# Side-chain substitutions in a minibinder for ClpS

The target is ClpS from Cyanobacteriota, an adapter protein that delivers substrates to the ATP-dependent Clp protease.

Target sequence: MALVCFGIDKFPDHCNFVNGGDGSVSTQTVEKTSTNRKLAPRYRVLLHNDDYNPMEYVVQVLMSTVPGLTQPQAVSIMMEAHTNGLALVITCALEHAEFYCETLKNHGLTSTIEPDE

Starting binder, 93 residues: SNEEILRALREELERLKREAKKFSKKEVVVQFLTLMLQMAIMKKYKPLTKKQARKLHKIMKDTYEFLKEYLKKHGASPIEKLILKYMKRVTNQ

Modelled complex:
């Protein structure tokens, strides 16, 4: 298994940042999230303490499960779970929370979800 | 290649050591544990020559020793003590 966060030789800088063709604009979602928080329930995905898996495995599973989670963020979540028994992984819509929770469990981690309120 | 990875790991350690005073204690601990985890993964999954394994061990040991002395100076919370124990263990495996 290759290390997830190293081994990047180089990435093109100045090459082509062709995000101009990306029509999935987020303009409407920004306004929507600010107004709909209390009307659209959100769910918290929690990671429970894990004395069974190596720290590196827990970090790898977190990063592969949650899009955009960096290795330092995953380390921080793992540290919190050890300290407090629980750590917040992400807050999202129910369907995504269920998916993340099941994915974490399928990889041998202990995870639950709860309403964010 | 393994040699490029080892060089990058040493460079990152030296950078973190130079920049430690710019960050909070928590940030320093997160960064050093992150580096240690990368090395633990390399040790476990990469086929290393005897020479490469010695180089990796040295970087891991220096990483652990720096954080140990850093936390001695700044105070170690209970989780930070657990992290030091983990880092020592994986360095010596």
């Amino acid at each position: 298994m290759a290390l997830v966060c190293f081994g990047i030789d180089k990435f093109p800088d100045h090459c082509n940042f062709v995000n101009g063709g990306d029509g999935s604009v987020s303009t409407q979602t920004v306004e929507k999230t600010s107004t709909n928080r209390k009307l659209a329930p959100r769910y918290r995905v929690l990671l429970h303490n894990d004395d069974y898996n190596p720290m590196e495995y827990v970090v790898q599973v977190l990063m592969s499960t949650v899009p955009g989670l960096t290795q330092p963020q995953a380390v921080s979540i793992m540290m919190e779970a050890h300290t407090n028994g629980l750590a917040l992984v992400i807050t999202c819509a129910l369907e995504h929370a269920e998916f993340y929770c099941e994915t974490l469990k399928n990889h041998g981690l202990t995870s639950t979800i709860e309403p964010d309120e | 290649s393994n040699e490029e990875i080892l060089r990058a790991l040493r460079e990152e350690l030296e950078r973190l050591k130079r920049e430690a005073k710019k960050f909070s204690k928590k940030e320093v601990v997160v960064q050093f544990l992150t580096l240690m985890l990368q090395m633990a993964i390399m040790k476990k999954y990469k086929p290393l020559t005897k020479k490469q394994a010695r180089k990796l061990h040295k970087i891991m040991k220096d990483t652990y020793e720096f954080l140990k002395e850093y936390l001695k100076k700044h105070g170690a919370s209970p989780i930070e003590k657990l992290i030091l124990k983990y880092m020592k263990r994986v360095t010596n495996q």

The site is mostly helical, with nonpolar target residues such as Met55, Pro72, Val75 and Met79 alongside polar ones such as Glu56, Gln71 and His82. All structures and binding effects described here are computed, not measured.

In the starting design, binder helix 2 sets Val29 against target Met79, Val30 against Pro72, Val75 and Met79, Leu33 against Val75, and Leu37 against Glu56. Its Thr34 touches target Gln71, to which its Gln38 forms a hydrogen bond. From binder helix 4, Ile79 meets target His82, Ile83 meets Met79, and Tyr86 rests on Met55 while hydrogen bonding to Glu56.

Each mutant is made from, and compared with, the baseline, meaning the best design so far. Substitutions always refer to the binder.

## Helix 2 and the nonpolar patch

Predicted binding to the target after Val30Ala is greatly reduced. Alanine lacks the methyl groups with which valine reaches target Pro72, Val75 and Met79, and the mutant cannot be placed reliably on ClpS. Lost nonpolar packing is a likely cause.

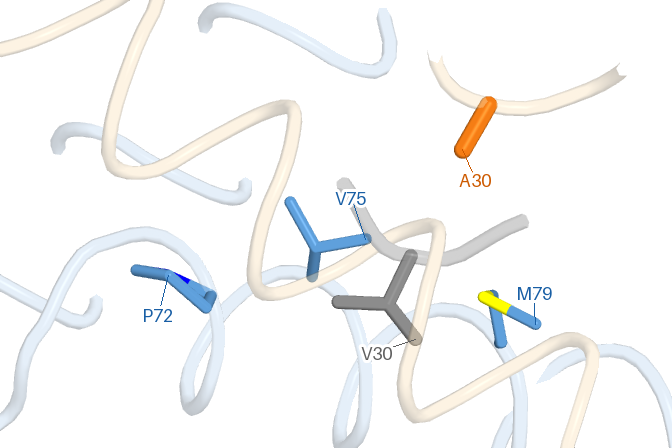
Val30Ala laid onto the baseline pose, with the old side chain gray, the new one orange, and target Pro72, Val75 and Met79 blue. Each close-up shows one of several predicted models, with close polar atoms joined by dashes; a bond that most other predictions lack is treated as absent in the text.

With Val30Phe/Tyr86Arg, modelled binding suffers badly. No dependable complex emerges. Phenylalanine may crowd the patch that valine fits, while arginine replaces the ring on target Met55 and the hydroxyl bonded to Glu56. Either substitution could be responsible.

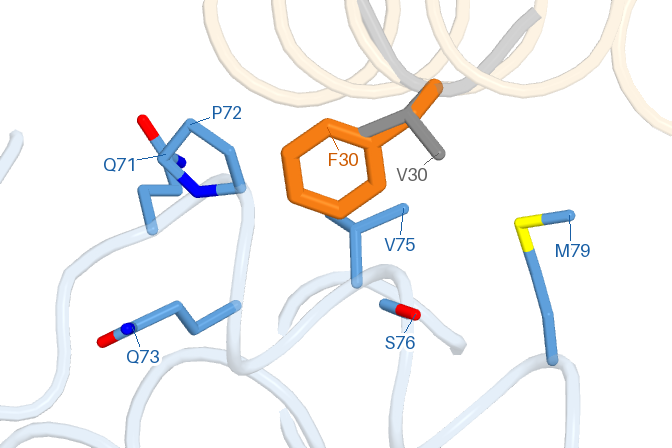
Val30Phe laid onto the baseline pose, near target Pro72, Val75 and Met79.

The Val30Met mutant has a computed affinity far below the baseline's. Its position on the target is uncertain. Methionine is nonpolar like valine, but longer and more flexible, which suggests that the surface around target Val75 calls for a particular shape.

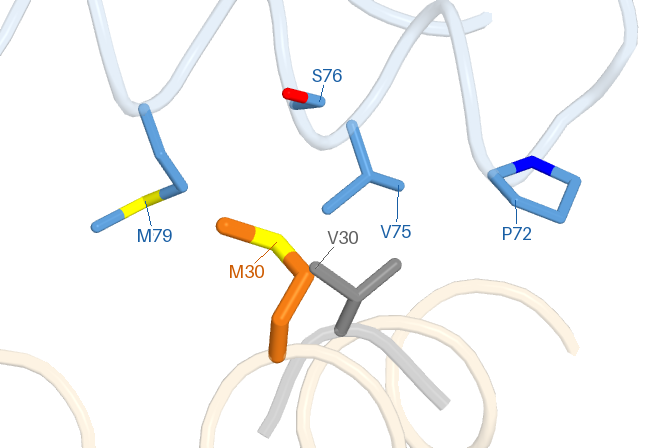
Val30Met with target Pro72, Val75, Ser76 and Met79.

Binding after Leu37Pro is predicted to be much worse than that of the baseline. Leucine lies against target Glu56, whereas the mutant finds no convincing placement. Proline lacks the amide hydrogen that helical hydrogen bonding requires, so it may distort helix 2.

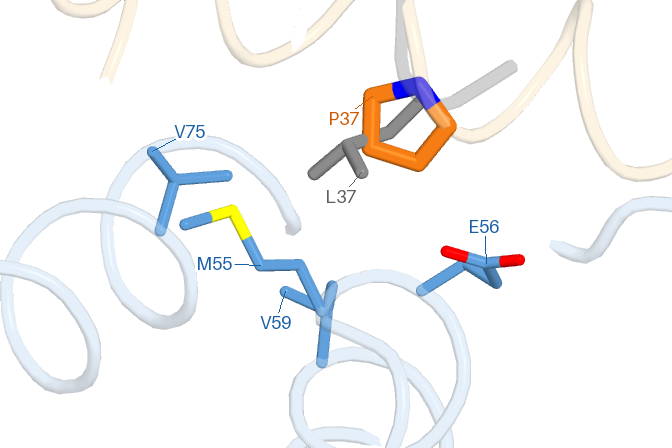
Leu37Pro laid onto the baseline pose, with target Met55, Glu56, Val59 and Val75.

## The loop and the middle of helix 2

Swapping in Lys46Phe is expected to give a stronger binder. Neither side chain holds a steady target contact from this loop position, so direct contacts do not explain the gain, although the binder shifts on ClpS. This mutant becomes the baseline.

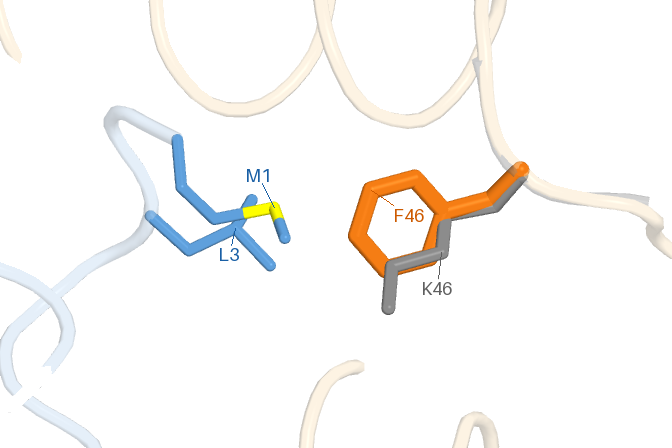
Lys46Phe, with the old binder laid onto the new pose, near target Met1 and Leu3.

After Leu33Trp, predicted binding is sharply reduced. Leucine touches target Val75, but with tryptophan no reliable bound arrangement appears. The fused rings may exceed the available space.

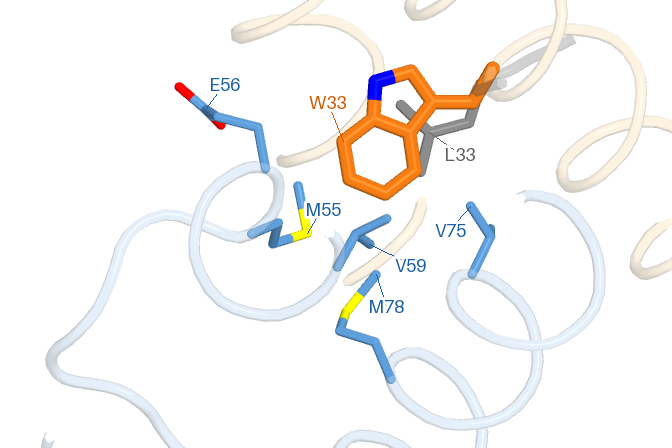
Leu33Trp with target Met55, Glu56, Val59, Val75 and Met78.

With Val30Leu, computed binding suffers severely. Valine in this baseline contacts target Ser76 as well as Pro72, Val75 and Met79, while the mutant has no well-defined docking. Leucine is a carbon larger and branches farther from the backbone, apparently enough to spoil the fit.

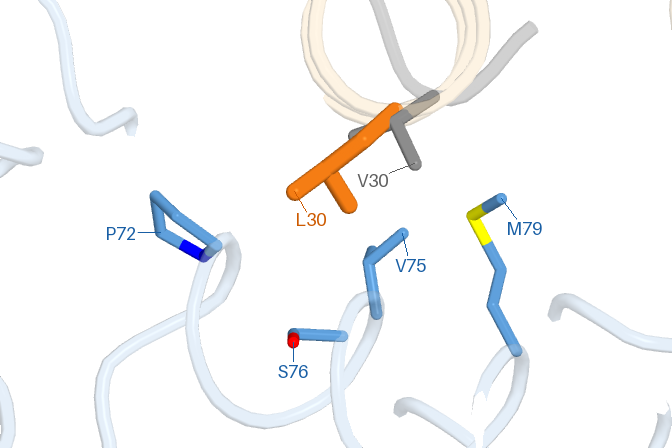
Val30Leu with target Pro72, Val75, Ser76 and Met79.

## Helix 1 and the surroundings of the central patch

The Ala8Ile mutant roughly matches the baseline in predicted affinity. Alanine on helix 1 has no persistent target partner, and isoleucine reaches target Val4. An added peripheral contact evidently need not bring a benefit, and the substitution is not retained.

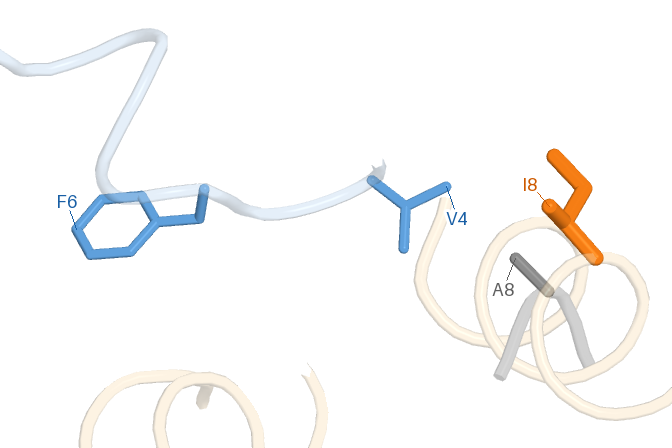
Ala8Ile with target Val4 and Phe6.

Modelled binding after Val30Thr/Ile83Met is far worse than the baseline's. The complex is too uncertain to show new contacts. Threonine keeps valine's shape but brings a hydroxyl to a largely nonpolar patch, and methionine replaces the branched side chain lying on target Met55 and Met79. Their effects cannot be separated.

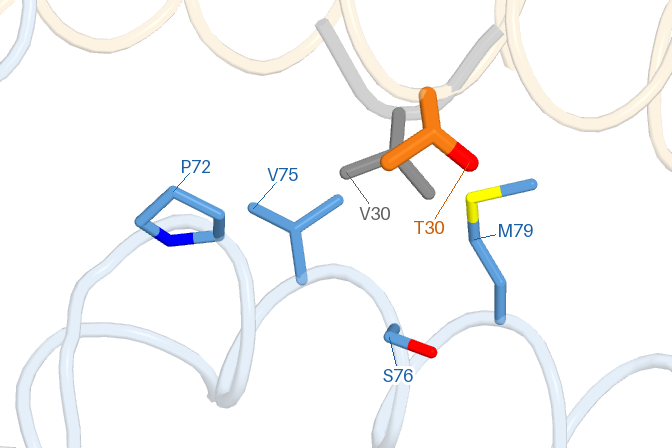
Val30Thr with target Pro72, Val75, Ser76 and Met79.

Introducing Glu4Arg/Phe46Leu is expected to leave a much weaker binder. One substitution reverses a charge on helix 1, and the other removes an aromatic ring from the loop. Neither original residue touches the target steadily and the mutant has no trustworthy placement, so contacts leave the loss unexplained.

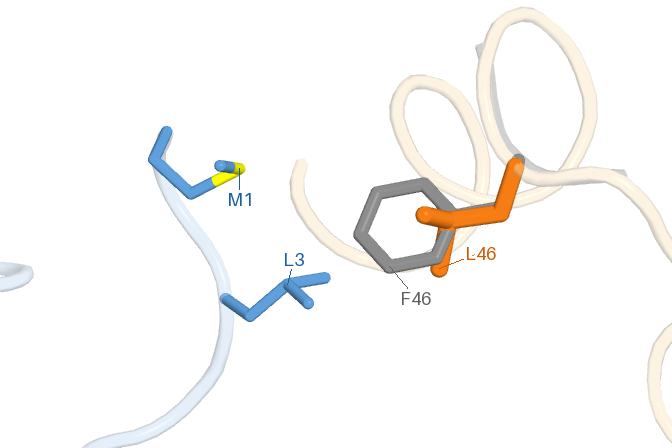
Phe46Leu laid onto the baseline pose, near target Met1 and Leu3.

Predicted binding after Thr34His/Ile83Val falls steeply. No clear binding mode remains. Histidine may be too bulky where threonine meets target Gln71 and Pro72, or valine too short to replace isoleucine against target Met55 and Met79, or both.

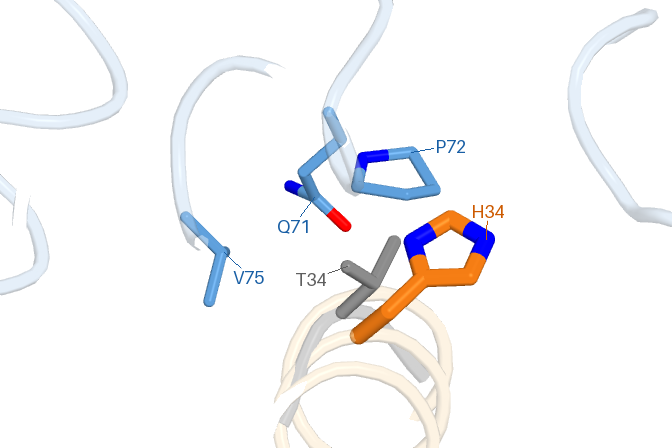
Thr34His with target Gln71, Pro72 and Val75.

With Leu9Met/Ile41Gln, computed binding improves greatly. Binder position 9 has no lasting target contact before or after. On helix 2, Ile41 also has none, but glutamine settles against target Phe6. Its methylene groups and flat amide can lie against an aromatic ring, which may help, although neither substitution is tested alone. Both enter the baseline.

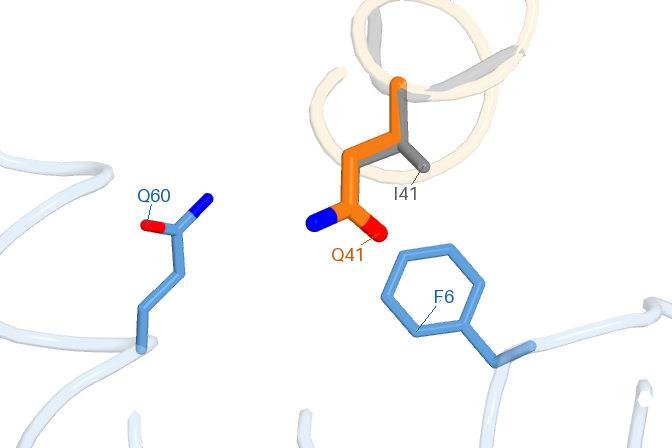
Ile41Gln, with the old binder laid onto the new pose, near target Phe6 and Gln60.

## The face of helix 4

The Tyr86Val mutant has much lower predicted affinity than the baseline. Tyrosine leans on target Glu56, whereas the short valine keeps no regular contact. The binder moves, bringing its Gln41 onto target Phe11 and taking its Ile79 off target Met79. Tyrosine's reach may help hold helix 4 in place.

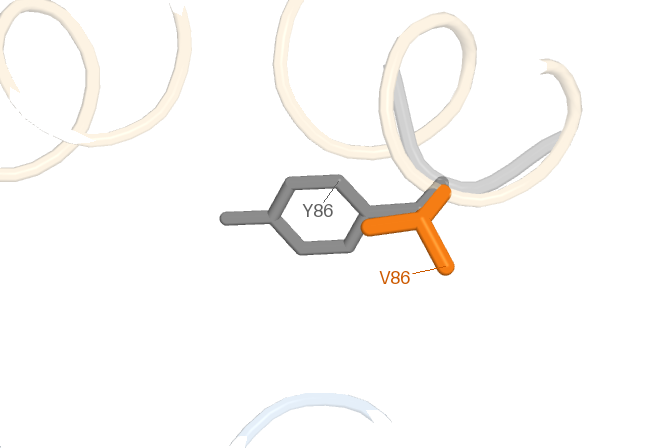
Tyr86Val, with the old binder laid onto the new pose and no target residue close enough to draw.

Binding after Leu82Pro is modelled as worse than that of the baseline. Leucine sits against target His82, while proline only grazes Met55 and His82. The pose changes, and binder Gln38 leaves target Phe6. Poorer packing and helix strain are both plausible causes.

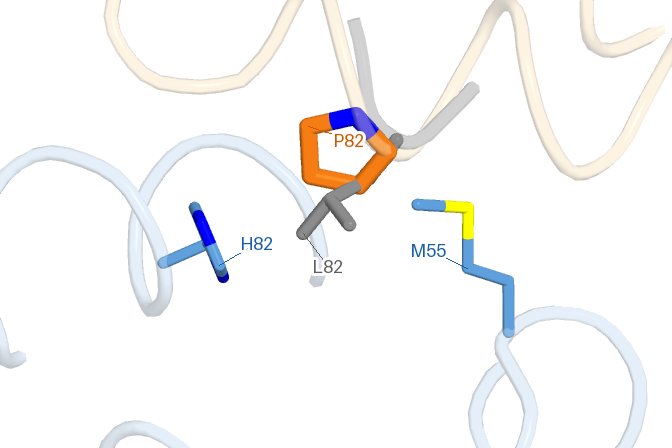
Leu82Pro with target Met55 and His82.

## Helix 1 and the first turns of helix 2

Swapping in Glu12Asn/Lys26Gly is predicted to weaken the binder greatly. Position 12 makes no stable target contact in either form. Binder Lys26 brushes target Ser76 and Glu80, whereas glycine only skims Met79. As the binder shifts, its Leu82 gains target Met55, but its Leu37 loses Glu56, its Ile79 loses Met79, and its Gln38 loses the hydrogen bond to Gln71. Glycine may loosen the helix and remove a useful charge, though its role is not isolated.

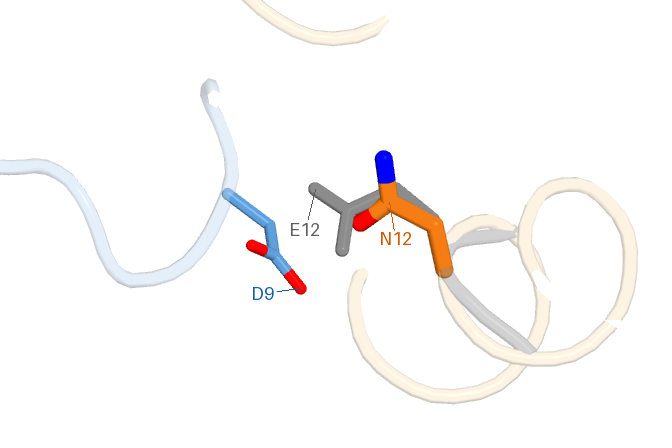
Glu12Asn, with the old binder laid onto the new pose, near target Asp9.

After Val30Trp, computed binding is drastically reduced. Valine's fit against target Pro72, Val75, Ser76 and Met79 gives way to an uncertain complex, probably because the large indole keeps the helices apart.

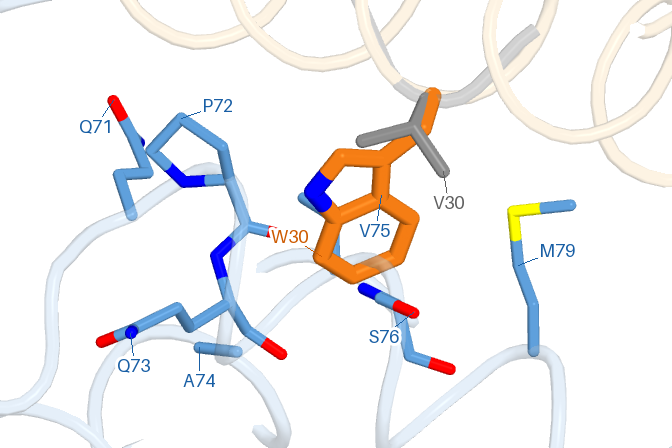
Val30Trp laid onto the baseline pose, near target Pro72, Val75, Ser76 and Met79.

With Val29Ile/Val30Phe, predicted binding suffers heavily. Both valines touch target Met79 in the baseline, and enlarging them together leaves no credible docking. Crowding at binder position 30 would agree with the single substitutions there, but isoleucine may also contribute.

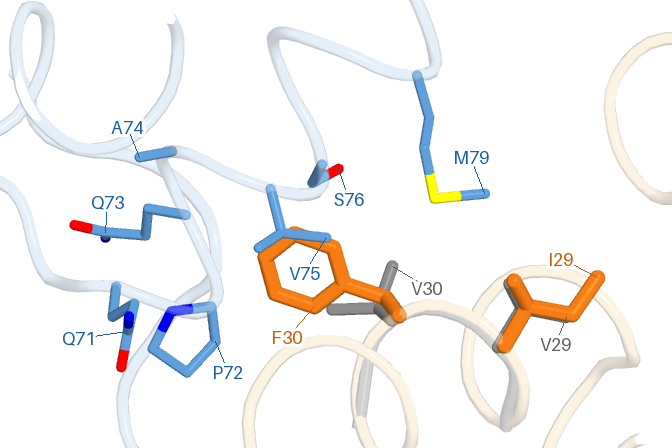
Val29Ile/Val30Phe laid onto the baseline pose, near target Pro72, Val75, Ser76 and Met79.

The Leu33Phe mutant has higher computed affinity than the baseline. Leucine contacts target Val75, while phenylalanine spans Met55, Val75 and Met78. The pose adjusts: binder Leu82 gains target Met55, while binder Val30, Leu37 and Gln38 part from target Met79, Val59 and Phe6, respectively. Methionines pack well around aromatic rings, and a single ring seems to fill a space that tryptophan, on an earlier baseline, may have overfilled. The substitution is retained.

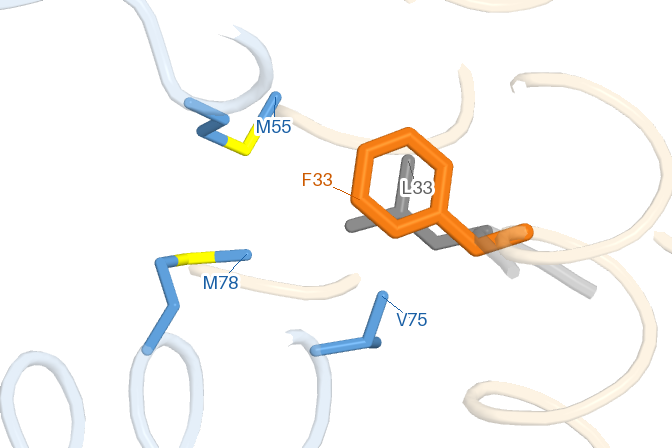
Leu33Phe with target Met55, Val75 and Met78.

## The whole interface

The best design carries Leu9Met/Leu33Phe/Ile41Gln/Lys46Phe and is predicted to bind far better than the starting design.

Final sequence: SNEEILRAMREELERLKREAKKFSKKEVVVQFFTLMLQMAQMKKYFPLTKKQARKLHKIMKDTYEFLKEYLKKHGASPIEKLILKYMKRVTNQ

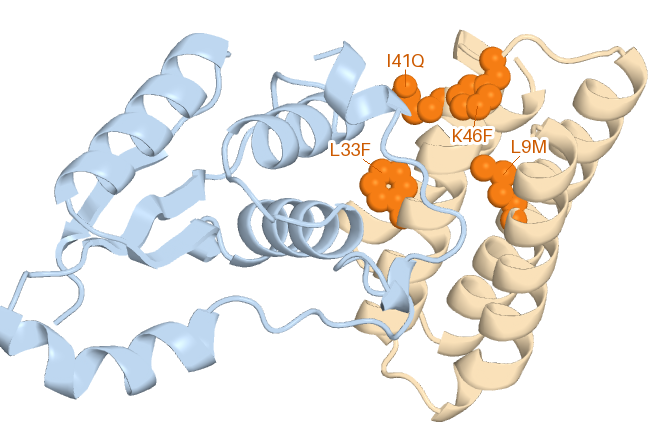
The final complex, with the target pale blue, the binder pale orange, and side chains that differ from the start as orange spheres.

The predictions favor a closely fitted nonpolar center on binder helix 2: compact Val30 against target Pro72, Val75 and Ser76, aromatic Phe33 against Met55, Val75 and Met78, and Val29 against Met79. Around it, binder Thr34 meets target Gln71 and Pro72, Leu37 meets Glu56, Gln38 hydrogen bonds to Gln71, and Lys26 forms a salt bridge with Glu80.

On helix 4, they favor nonpolar Ile79, Leu82 and Ile83 covering target Met55, Met79 and His82, with Tyr86 long enough to reach target Glu56. At the periphery they favor binder Met9 and Gln41 as a pair, along with Phe46, which in the final complex is the residue lying against target Phe6.

The predictions argue against replacing binder Val30 with either a smaller or a larger side chain, placing tryptophan at position 33, shortening Tyr86 to valine, or putting proline into either contacting helix.